Biochemist: A tyrosine on one of the target's loops lies amid the antibody's heavy-chain loops. The target is a DUF4367 domain-containing protein from Lachnospiraceae: MGRNMAVSYFIYVNNKEKNDFNLNKFNIDIKEKFPGVSVEVKKDENYKYDVHFEYYGDKCEFEFWIDRDRSAVAIDYFNSENRLYDYAKYIIWLRSYFSFEKEVLLCDEGYNKILVLSEGIEIEDILEILE

The starting binder is an antibody Fv, numbered sequentially along each chain: VH: QVQLQESGPGLVAPSQSLSITCTVSGFSYTVDLINWVRQPPGKGLEWLGMINFFDITRYNSALKSRLSISKDNSKSQVFLKMNSLHTDDTARYYCARKDIQSKIYWGQGTTLTVSS VL: DIVLTQSPASLSASVGETVTITCRASGNINGYLAWYQQKQGKSPQLLVYYADKLADGVPSRFSGSGSGTQYSLKINSLQPDDFGSYYCQHSKIFPYTFGGGTKLEIK

Co-folded model of the target and the binder:
Amino acid sequence: MGRNMAVSYFIYVNNKEKNDFNLNKFNIDIKEKFPGVSVEVKKDENYKYDVHFEYYGDKCEFEFWIDRDRSAVAIDYFNSENRLYDYAKYIIWLRSYFSFEKEVLLCDEGYNKILVLSEGIEIEDILEILE
Amino acid sequence: QVQLQESGPGLVAPSQSLSITCTVSGFSYTVDLINWVRQPPGKGLEWLGMINFFDITRYNSALKSRLSISKDNSKSQVFLKMNSLHTDDTARYYCARKDIQSKIYWGQGTTLTVSS
Amino acid sequence: DIVLTQSPASLSASVGETVTITCRASGNINGYLAWYQQKQGKSPQLLVYYADKLADGVPSRFSGSGSGTQYSLKINSLQPDDFGSYYCQHSKIFPYTFGGGTKLEIK
Repeated sequence: MGRNMAVSYFIYVNNKEKNDFNLNKFNIDIKEKFPGVSVEVKKDENYKYDVHFEYYGDKCEFEFWIDRDRSAVAIDYFNSENRLYDYAKYIIWLRSYFSFEKEVLLCDEGYNKILVLSEGIEIEDILEILE
Repeated sequence: QVQLQESGPGLVAPSQSLSITCTVSGFSYTVDLINWVRQPPGKGLEWLGMINFFDITRYNSALKSRLSISKDNSKSQVFLKMNSLHTDDTARYYCARKDIQSKIYWGQGTTLTVSS
Repeated sequence: DIVLTQSPASLSASVGETVTITCRASGNINGYLAWYQQKQGKSPQLLVYYADKLADGVPSRFSGSGSGTQYSLKINSLQPDDFGSYYCQHSKIFPYTFGGGTKLEIK
């Protein structure tokens, strides 16, 4: 088996008002940062998560989805040589695409690991809950 | 405050299918995780599965082929479906809500009897 | 799957006594263990989460401890309201499982 058992993490905007996430800007930025990233958009309206990103580069690998409301990022897979440190940096980078005026949470599937991703969040704070 | 209510058919025949509904109501809309748990008469608790806010489902390994958990957010309802019922499936069925602050809210449960 | 073995299966004690219930896991669960109390005819109630953290409103005479594969629930100065069944449950990895339960009866 080429992957760890999926322990998914979620970045979630805890706000019912309209989200200002800009998918077009994000697409441009991720393709520049991770040349060769694969992006698939699901047209079936029954999919809660309609945008899928996959990247299998030399330095890191990841898979994640963005939901239709652009309020949640589901991270299915992340790996690199310095995995936890790079994963924390990656989460901070993903967080930056959501307004810092909004409460944004990081949590796992079982709600055992929960963290507010505030503007001043440090890598060390995220390292305490990642696995 | 947060309240959960299970509802189901009460009595079903073997080999039939079960659908139990958990209706969730309460003070505020929050990220939630709904567990399904059953308890046969006079016996212990058995975890059946879960669905979280992000639509991830996980199931009891021994029952996975017979279980399906889904939800309807517009009705604040979570559904447990189980196929190919046996008399051993006779139990009280609970839904339990976990929030991101580790609070757990249990329904009162509903009894399913599987009998000819 | 991780199997939780609870001991003892039943226990008789008097009001004012101190009792300990144990839960052994078949693999390391890193403190992802909860304790529930269930009184006859009622739904379970959370007592302890993450091995040693008391749920809101739980009296301090309850305490959880343990790490790795070995966990305990201690009840100091038993009160009449404490008699019932106790279950451990892990949440380390799916699927979750419960221990077999401990019935605590008045002596």

What surrounds that tyrosine?

Structural biologist: It is target Tyr111, met by heavy Val31, Leu33, Phe54, Lys98 and Ile100, among others. Heavy CDR-H2 also covers target Phe10 and Tyr12. However believable they seem, all the structures and binding effects here are computed, not measured.

Biochemist: What happens with heavy arginine 58 to tyrosine plus light lysine 92 to aspartate?

Structural biologist: Computed binding goes down sharply. Heavy Arg58 forms a salt bridge with target Glu109, as light Lys92 does with target Glu131. Removing both positive charges probably hurts, but this candidate has no reliable pose to inspect.

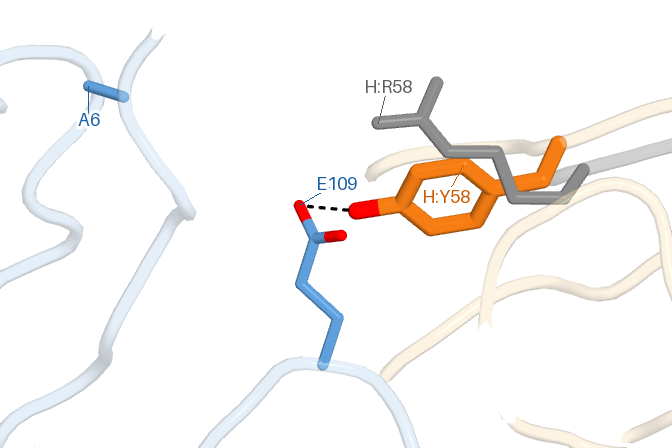
Heavy arginine 58 to tyrosine near target Ala6 and Glu109, with the old side chain gray, the new one orange and target residues blue. Throughout, dashed lines are the polar contacts of just the one model drawn; the text counts only contacts that most of the models share.

Biochemist: And heavy valine 31 to aspartate with heavy phenylalanine 54 to tryptophan?

Structural biologist: They are predicted to weaken binding greatly. Val31, in CDR-H1, rests against target Tyr12 and Tyr111, whereas aspartate only grazes Tyr111. Tryptophan keeps the phenylalanine's partners and adds target Tyr49. Either charge beside aromatic rings or extra bulk could be responsible.

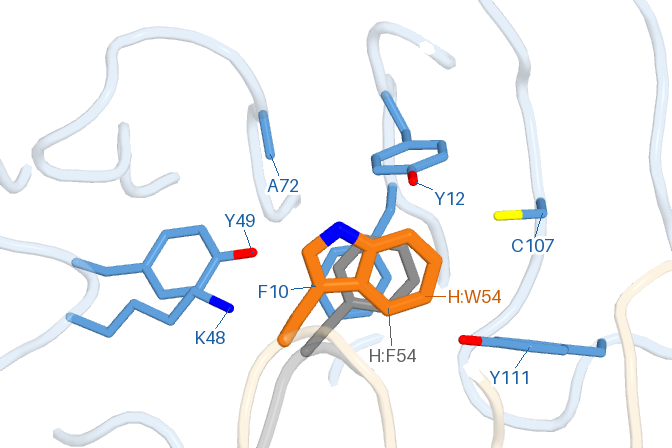
Heavy phenylalanine 54 to tryptophan among target Phe10, Tyr12, Tyr49 and Tyr111.

Biochemist: What about light phenylalanine 94 to tyrosine and light tyrosine 96 to glycine, in CDR-L3?

Structural biologist: Computed binding goes down. Position 94 still lies against target Glu109 and Gly110, while glycine gives up a faint touch on target Gly110 and Asn112. It may also loosen the loop, though neither substitution is isolated.

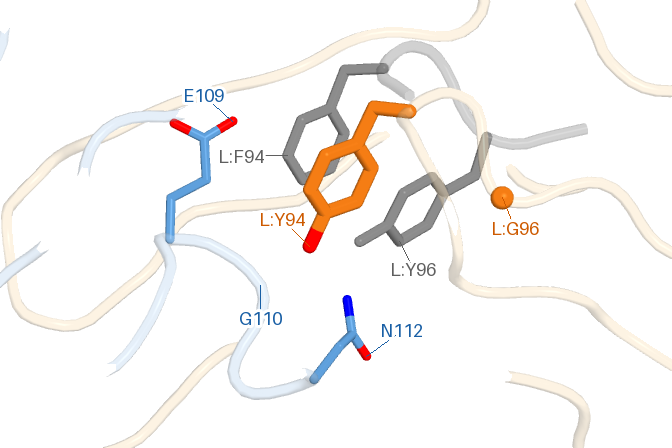
Light phenylalanine 94 to tyrosine and tyrosine 96 to glycine beside target Glu109, Gly110 and Asn112.

Biochemist: Heavy valine 31 to proline, alone?

Structural biologist: Computed binding holds about steady. Proline, also small and nonpolar, stays against target Tyr12 but leaves Tyr111, while light Tyr96 gains a hydrogen bond to target Asn112. Valine stays.

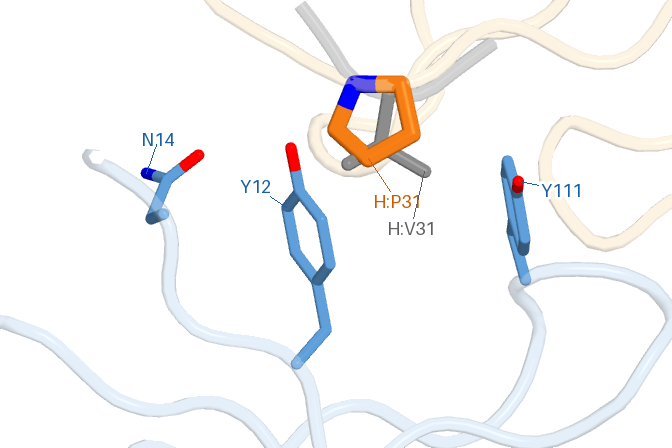
Heavy valine 31 to proline near target Tyr12, Asn14 and Tyr111.

Biochemist: How about heavy valine 31 to isoleucine with heavy arginine 58 to tyrosine?

Structural biologist: That pair is predicted to weaken binding. Isoleucine keeps valine's contacts. Tyrosine hydrogen-bonds to target Glu109 and the backbone of target Asn4, but these neutral bonds may not repay the lost salt bridge.

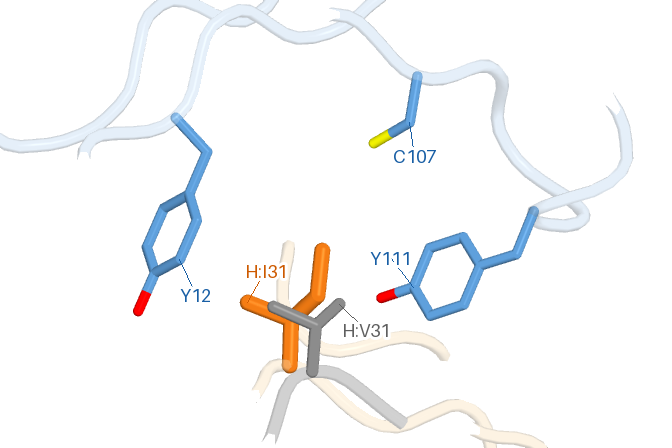
Heavy valine 31 to isoleucine beside target Tyr12, Cys107 and Tyr111.

Biochemist: And heavy aspartate 99 to asparagine with light phenylalanine 94 to tyrosine?

Structural biologist: Computed binding goes down. Either residue at heavy 99, in CDR-H3, merely brushes target Tyr111. Light Tyr94 hydrogen-bonds to target Glu109 but leaves Gly110. The antibody shifts and CDR-H2 loses contacts with target Tyr12 and Tyr111, which may explain the decline.

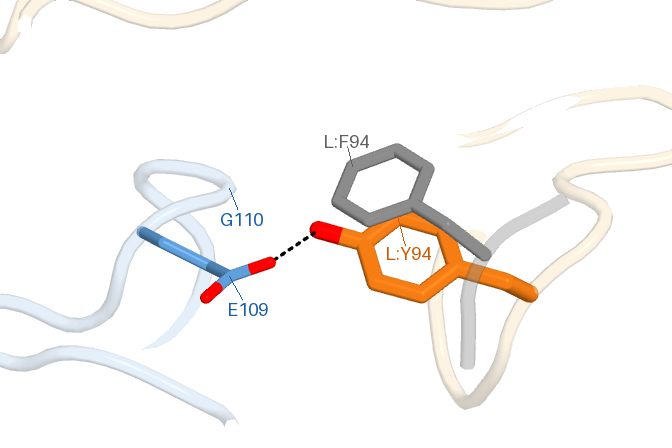
Light phenylalanine 94 to tyrosine beside target Glu109 and Gly110.

Biochemist: What does heavy tyrosine 29 to aspartate do?

Structural biologist: It leaves computed binding essentially unchanged. This CDR-H1 tyrosine has no lasting target contact, and aspartate reaches target Lys16 without evident benefit. The starting antibody remains the working design.

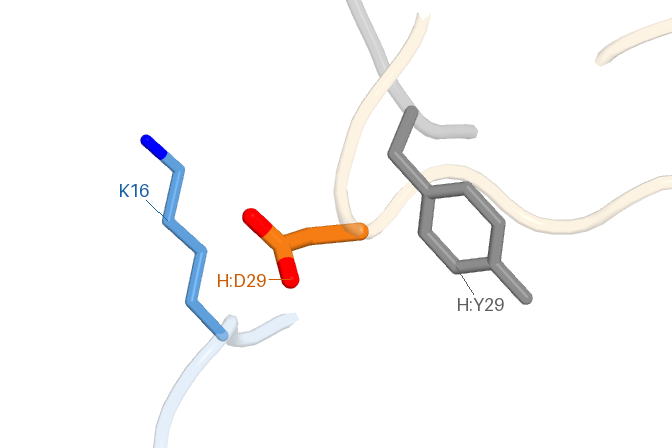
Heavy tyrosine 29 to aspartate near target Lys16.

Biochemist: And heavy phenylalanine 53 to methionine?

Structural biologist: Computed binding goes up. Methionine keeps the contact with target Tyr12 and the backbone hydrogen bonds to target Lys48 and Tyr111, and now also nestles against Tyr111. A flexible chain probably fits between these tyrosines better than a rigid ring. Heavy Asp55 gains a salt bridge to target Lys48, although heavy Val31 and Ile100 lose some packing. Met53 joins the working design.

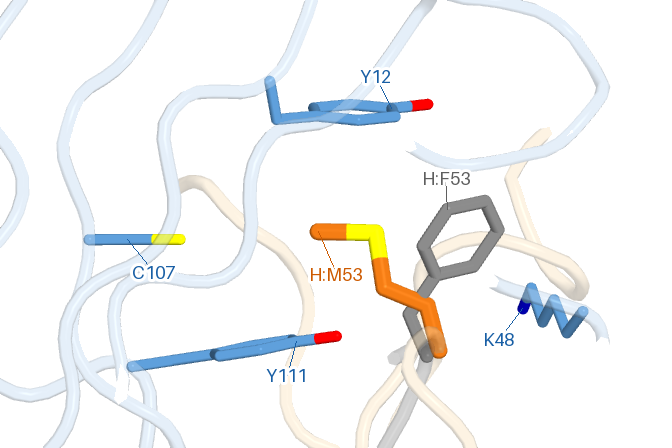
Heavy phenylalanine 53 to methionine among target Tyr12, Lys48, Cys107 and Tyr111.

Biochemist: What of heavy phenylalanine 54 to tyrosine with light tyrosine 96 to phenylalanine?

Structural biologist: This candidate is predicted to weaken binding. The heavy ring keeps target Phe10 but trades Tyr12 and Cys107 for Tyr49 and Ala72, and neighboring hydrogen bonds to target Glu109 and Lys48 disappear. Light Phe96 settles against target Gly110. The added hydroxyl at heavy 54 may suit that largely nonpolar patch poorly.

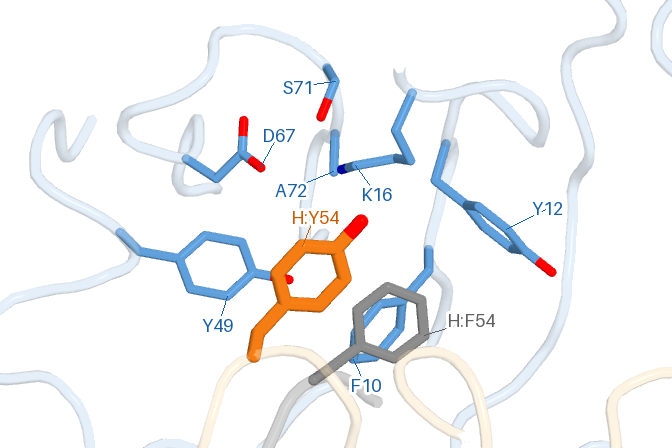
Heavy phenylalanine 54 to tyrosine among target Phe10, Tyr12, Tyr49 and Ala72.

Biochemist: And heavy valine 31 to lysine with heavy phenylalanine 54 to valine?

Structural biologist: Computed binding goes down steeply. The pose moves, with lysine reaching target Ser71 and Ala72, while heavy Val54 meets only target Tyr49 instead of Phe10, Tyr12 and Cys107. Valine is probably too small to replace the ring, though lysine may share the blame.

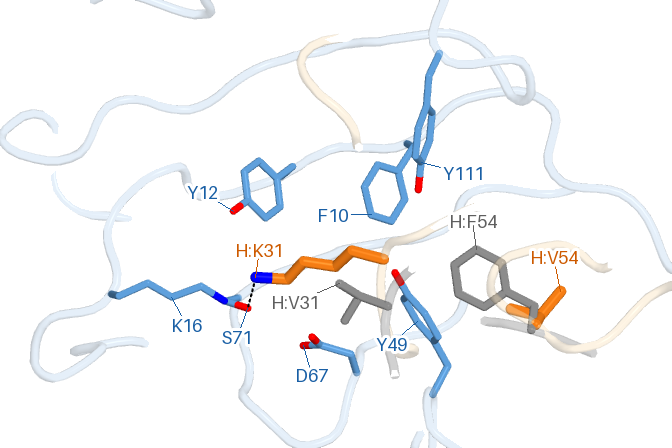
Heavy valine 31 to lysine and phenylalanine 54 to valine near target Phe10, Tyr12, Tyr49 and Ser71, with the old binder laid onto the new pose.

Biochemist: How do heavy isoleucine 100 to valine and light tyrosine 96 to aspartate fare?

Structural biologist: Computed binding hardly moves. The shorter valine still reaches target Leu105 and Tyr111, and aspartate forfeits only glancing contacts with target Gly110 and Asn112. Neither is kept.

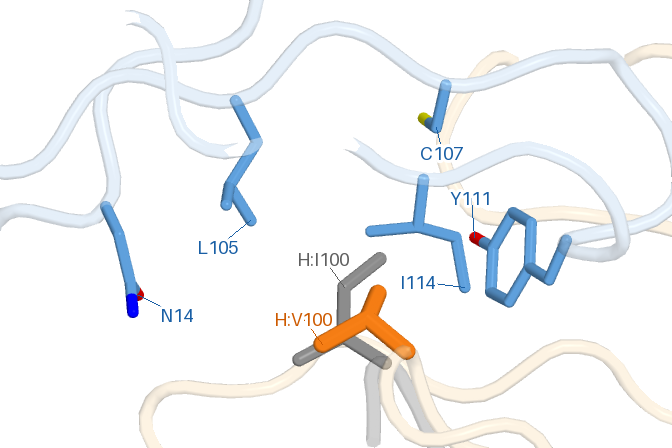
Heavy isoleucine 100 to valine near target Leu105, Tyr111 and Ile114.

Biochemist: What about heavy asparagine 52 to leucine with light tyrosine 96 to tryptophan?

Structural biologist: Together they are predicted to strengthen binding. Asparagine touches target Tyr111 and hydrogen-bonds to the backbone of target Glu109; leucine simply leans on Glu109. Tryptophan sits against target Gly110, which tyrosine only skims. The antibody repositions, so heavy Met53 loses its backbone hydrogen bonds but reaches target Phe10, and heavy Phe54 leaves target Tyr12 and gains Tyr49 and Trp65. Better nonpolar packing plausibly outweighs the lost bonds. Both enter the working design, and the credit cannot be divided.

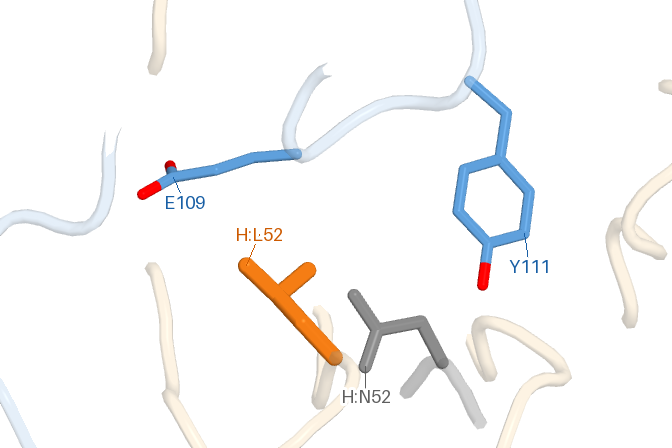
Heavy asparagine 52 to leucine beside target Glu109 and Tyr111.

Biochemist: And heavy methionine 53 to tyrosine?

Structural biologist: Computed binding goes far down. Methionine fits among target Phe10, Tyr12 and Tyr111, whereas the tyrosine candidate cannot be placed with confidence. A stiff, bulky ring presumably suits that space poorly.

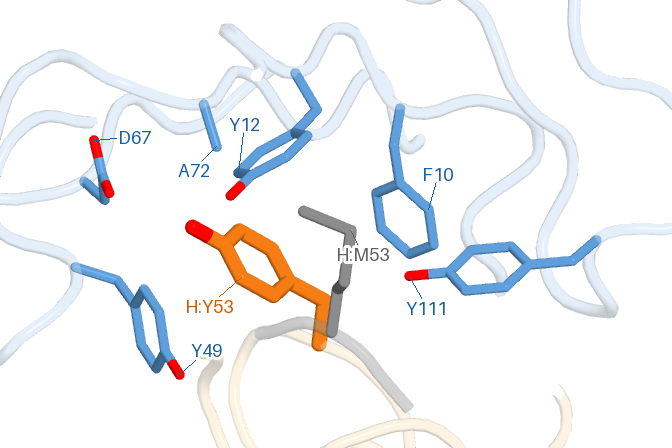
Heavy methionine 53 to tyrosine, laid onto the earlier design's pose, among target Phe10, Tyr12 and Tyr111.

Biochemist: What if heavy methionine 53 to tyrosine comes with heavy valine 31 to proline?

Structural biologist: The combination is predicted to weaken binding severely. Proline preserves valine's contacts, but tyrosine abandons methionine's aromatic partners for target Tyr49, which heavy Asp55 no longer holds. Since tyrosine alone brings a large drop, it is the likelier cause.

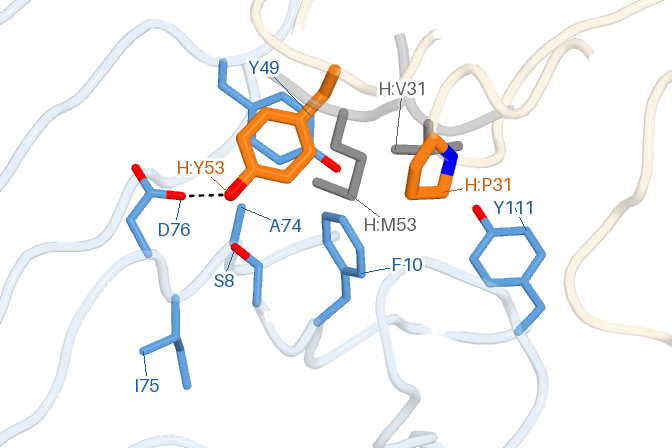
Heavy methionine 53 to tyrosine and valine 31 to proline near target Phe10, Tyr49 and Tyr111, with the old binder laid onto the new pose.

Biochemist: And heavy valine 31 to proline alone, on this working design?

Structural biologist: Here computed binding goes down. Proline retains the contact with target Tyr12 and the backbone hydrogen bond to target Tyr111, so its own contacts offer no explanation. Elsewhere, heavy Ser102 loses its hydrogen bond to Tyr111, and light Lys92 its salt bridge with target Glu131. The repositioned interface may tolerate proline's rigidity less well than the original does.

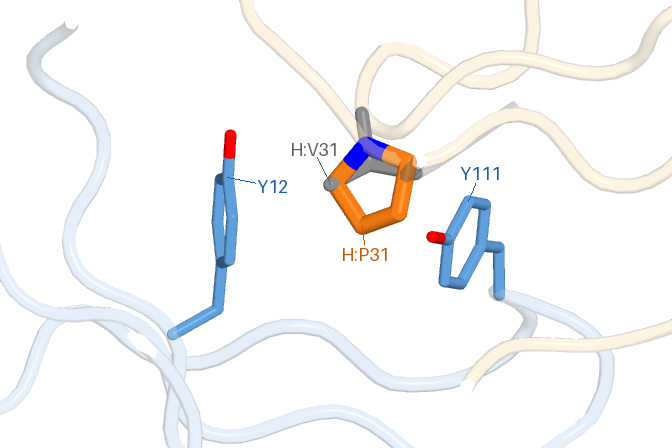
Heavy valine 31 to proline beside target Tyr12 and Tyr111.

Biochemist: Which design comes out best overall?

Structural biologist: The predictions favor the one carrying heavy Leu52, heavy Met53 and light Trp96, whose interface is confidently modelled: VH: QVQLQESGPGLVAPSQSLSITCTVSGFSYTVDLINWVRQPPGKGLEWLGMILMFDITRYNSALKSRLSISKDNSKSQVFLKMNSLHTDDTARYYCARKDIQSKIYWGQGTTLTVSS VL: DIVLTQSPASLSASVGETVTITCRASGNINGYLAWYQQKQGKSPQLLVYYADKLADGVPSRFSGSGSGTQYSLKINSLQPDDFGSYYCQHSKIFPWTFGGGTKLEIK

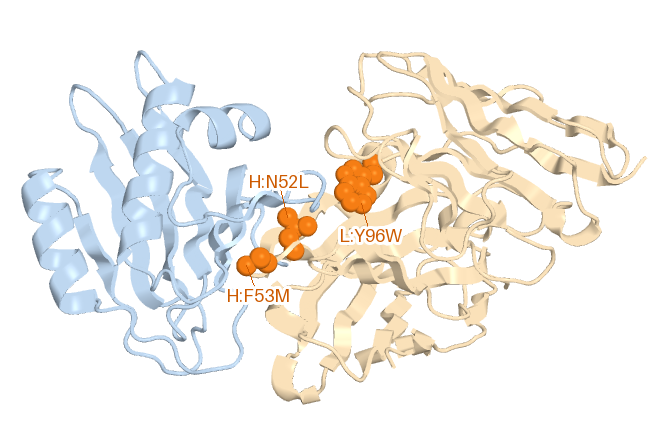
The whole final complex, with the target pale blue, the binder pale orange and side chains that differ from the start as orange spheres.

Biochemist: So what does this target want from a binder?

Structural biologist: The predictions favor a nonpolar CDR-H2 tip, with heavy Leu52 against target Glu109, flexible heavy Met53 among target Phe10, Tyr12 and Tyr111, and heavy Phe54 against target Phe10, Tyr49 and Trp65. They keep aliphatic side chains at heavy 31, 33 and 100 around the target's tyrosines, with heavy Lys98 and Ser102 hydrogen-bonding to the backbone of target Gly110 and Tyr111. Aromatic light Phe94 and Trp96 cover target Glu109 and Gly110, while positive charges at heavy 58 and light 92 meet target Glu109 and Glu131.

They disfavor tyrosine at heavy 53 and, in the final pose, proline at heavy 31. Replacing heavy Phe54 or Arg58, charging heavy 31, reversing the charge at light 92 or adding a hydroxyl at light 94 also looks unfavorable, though that evidence comes only from paired substitutions.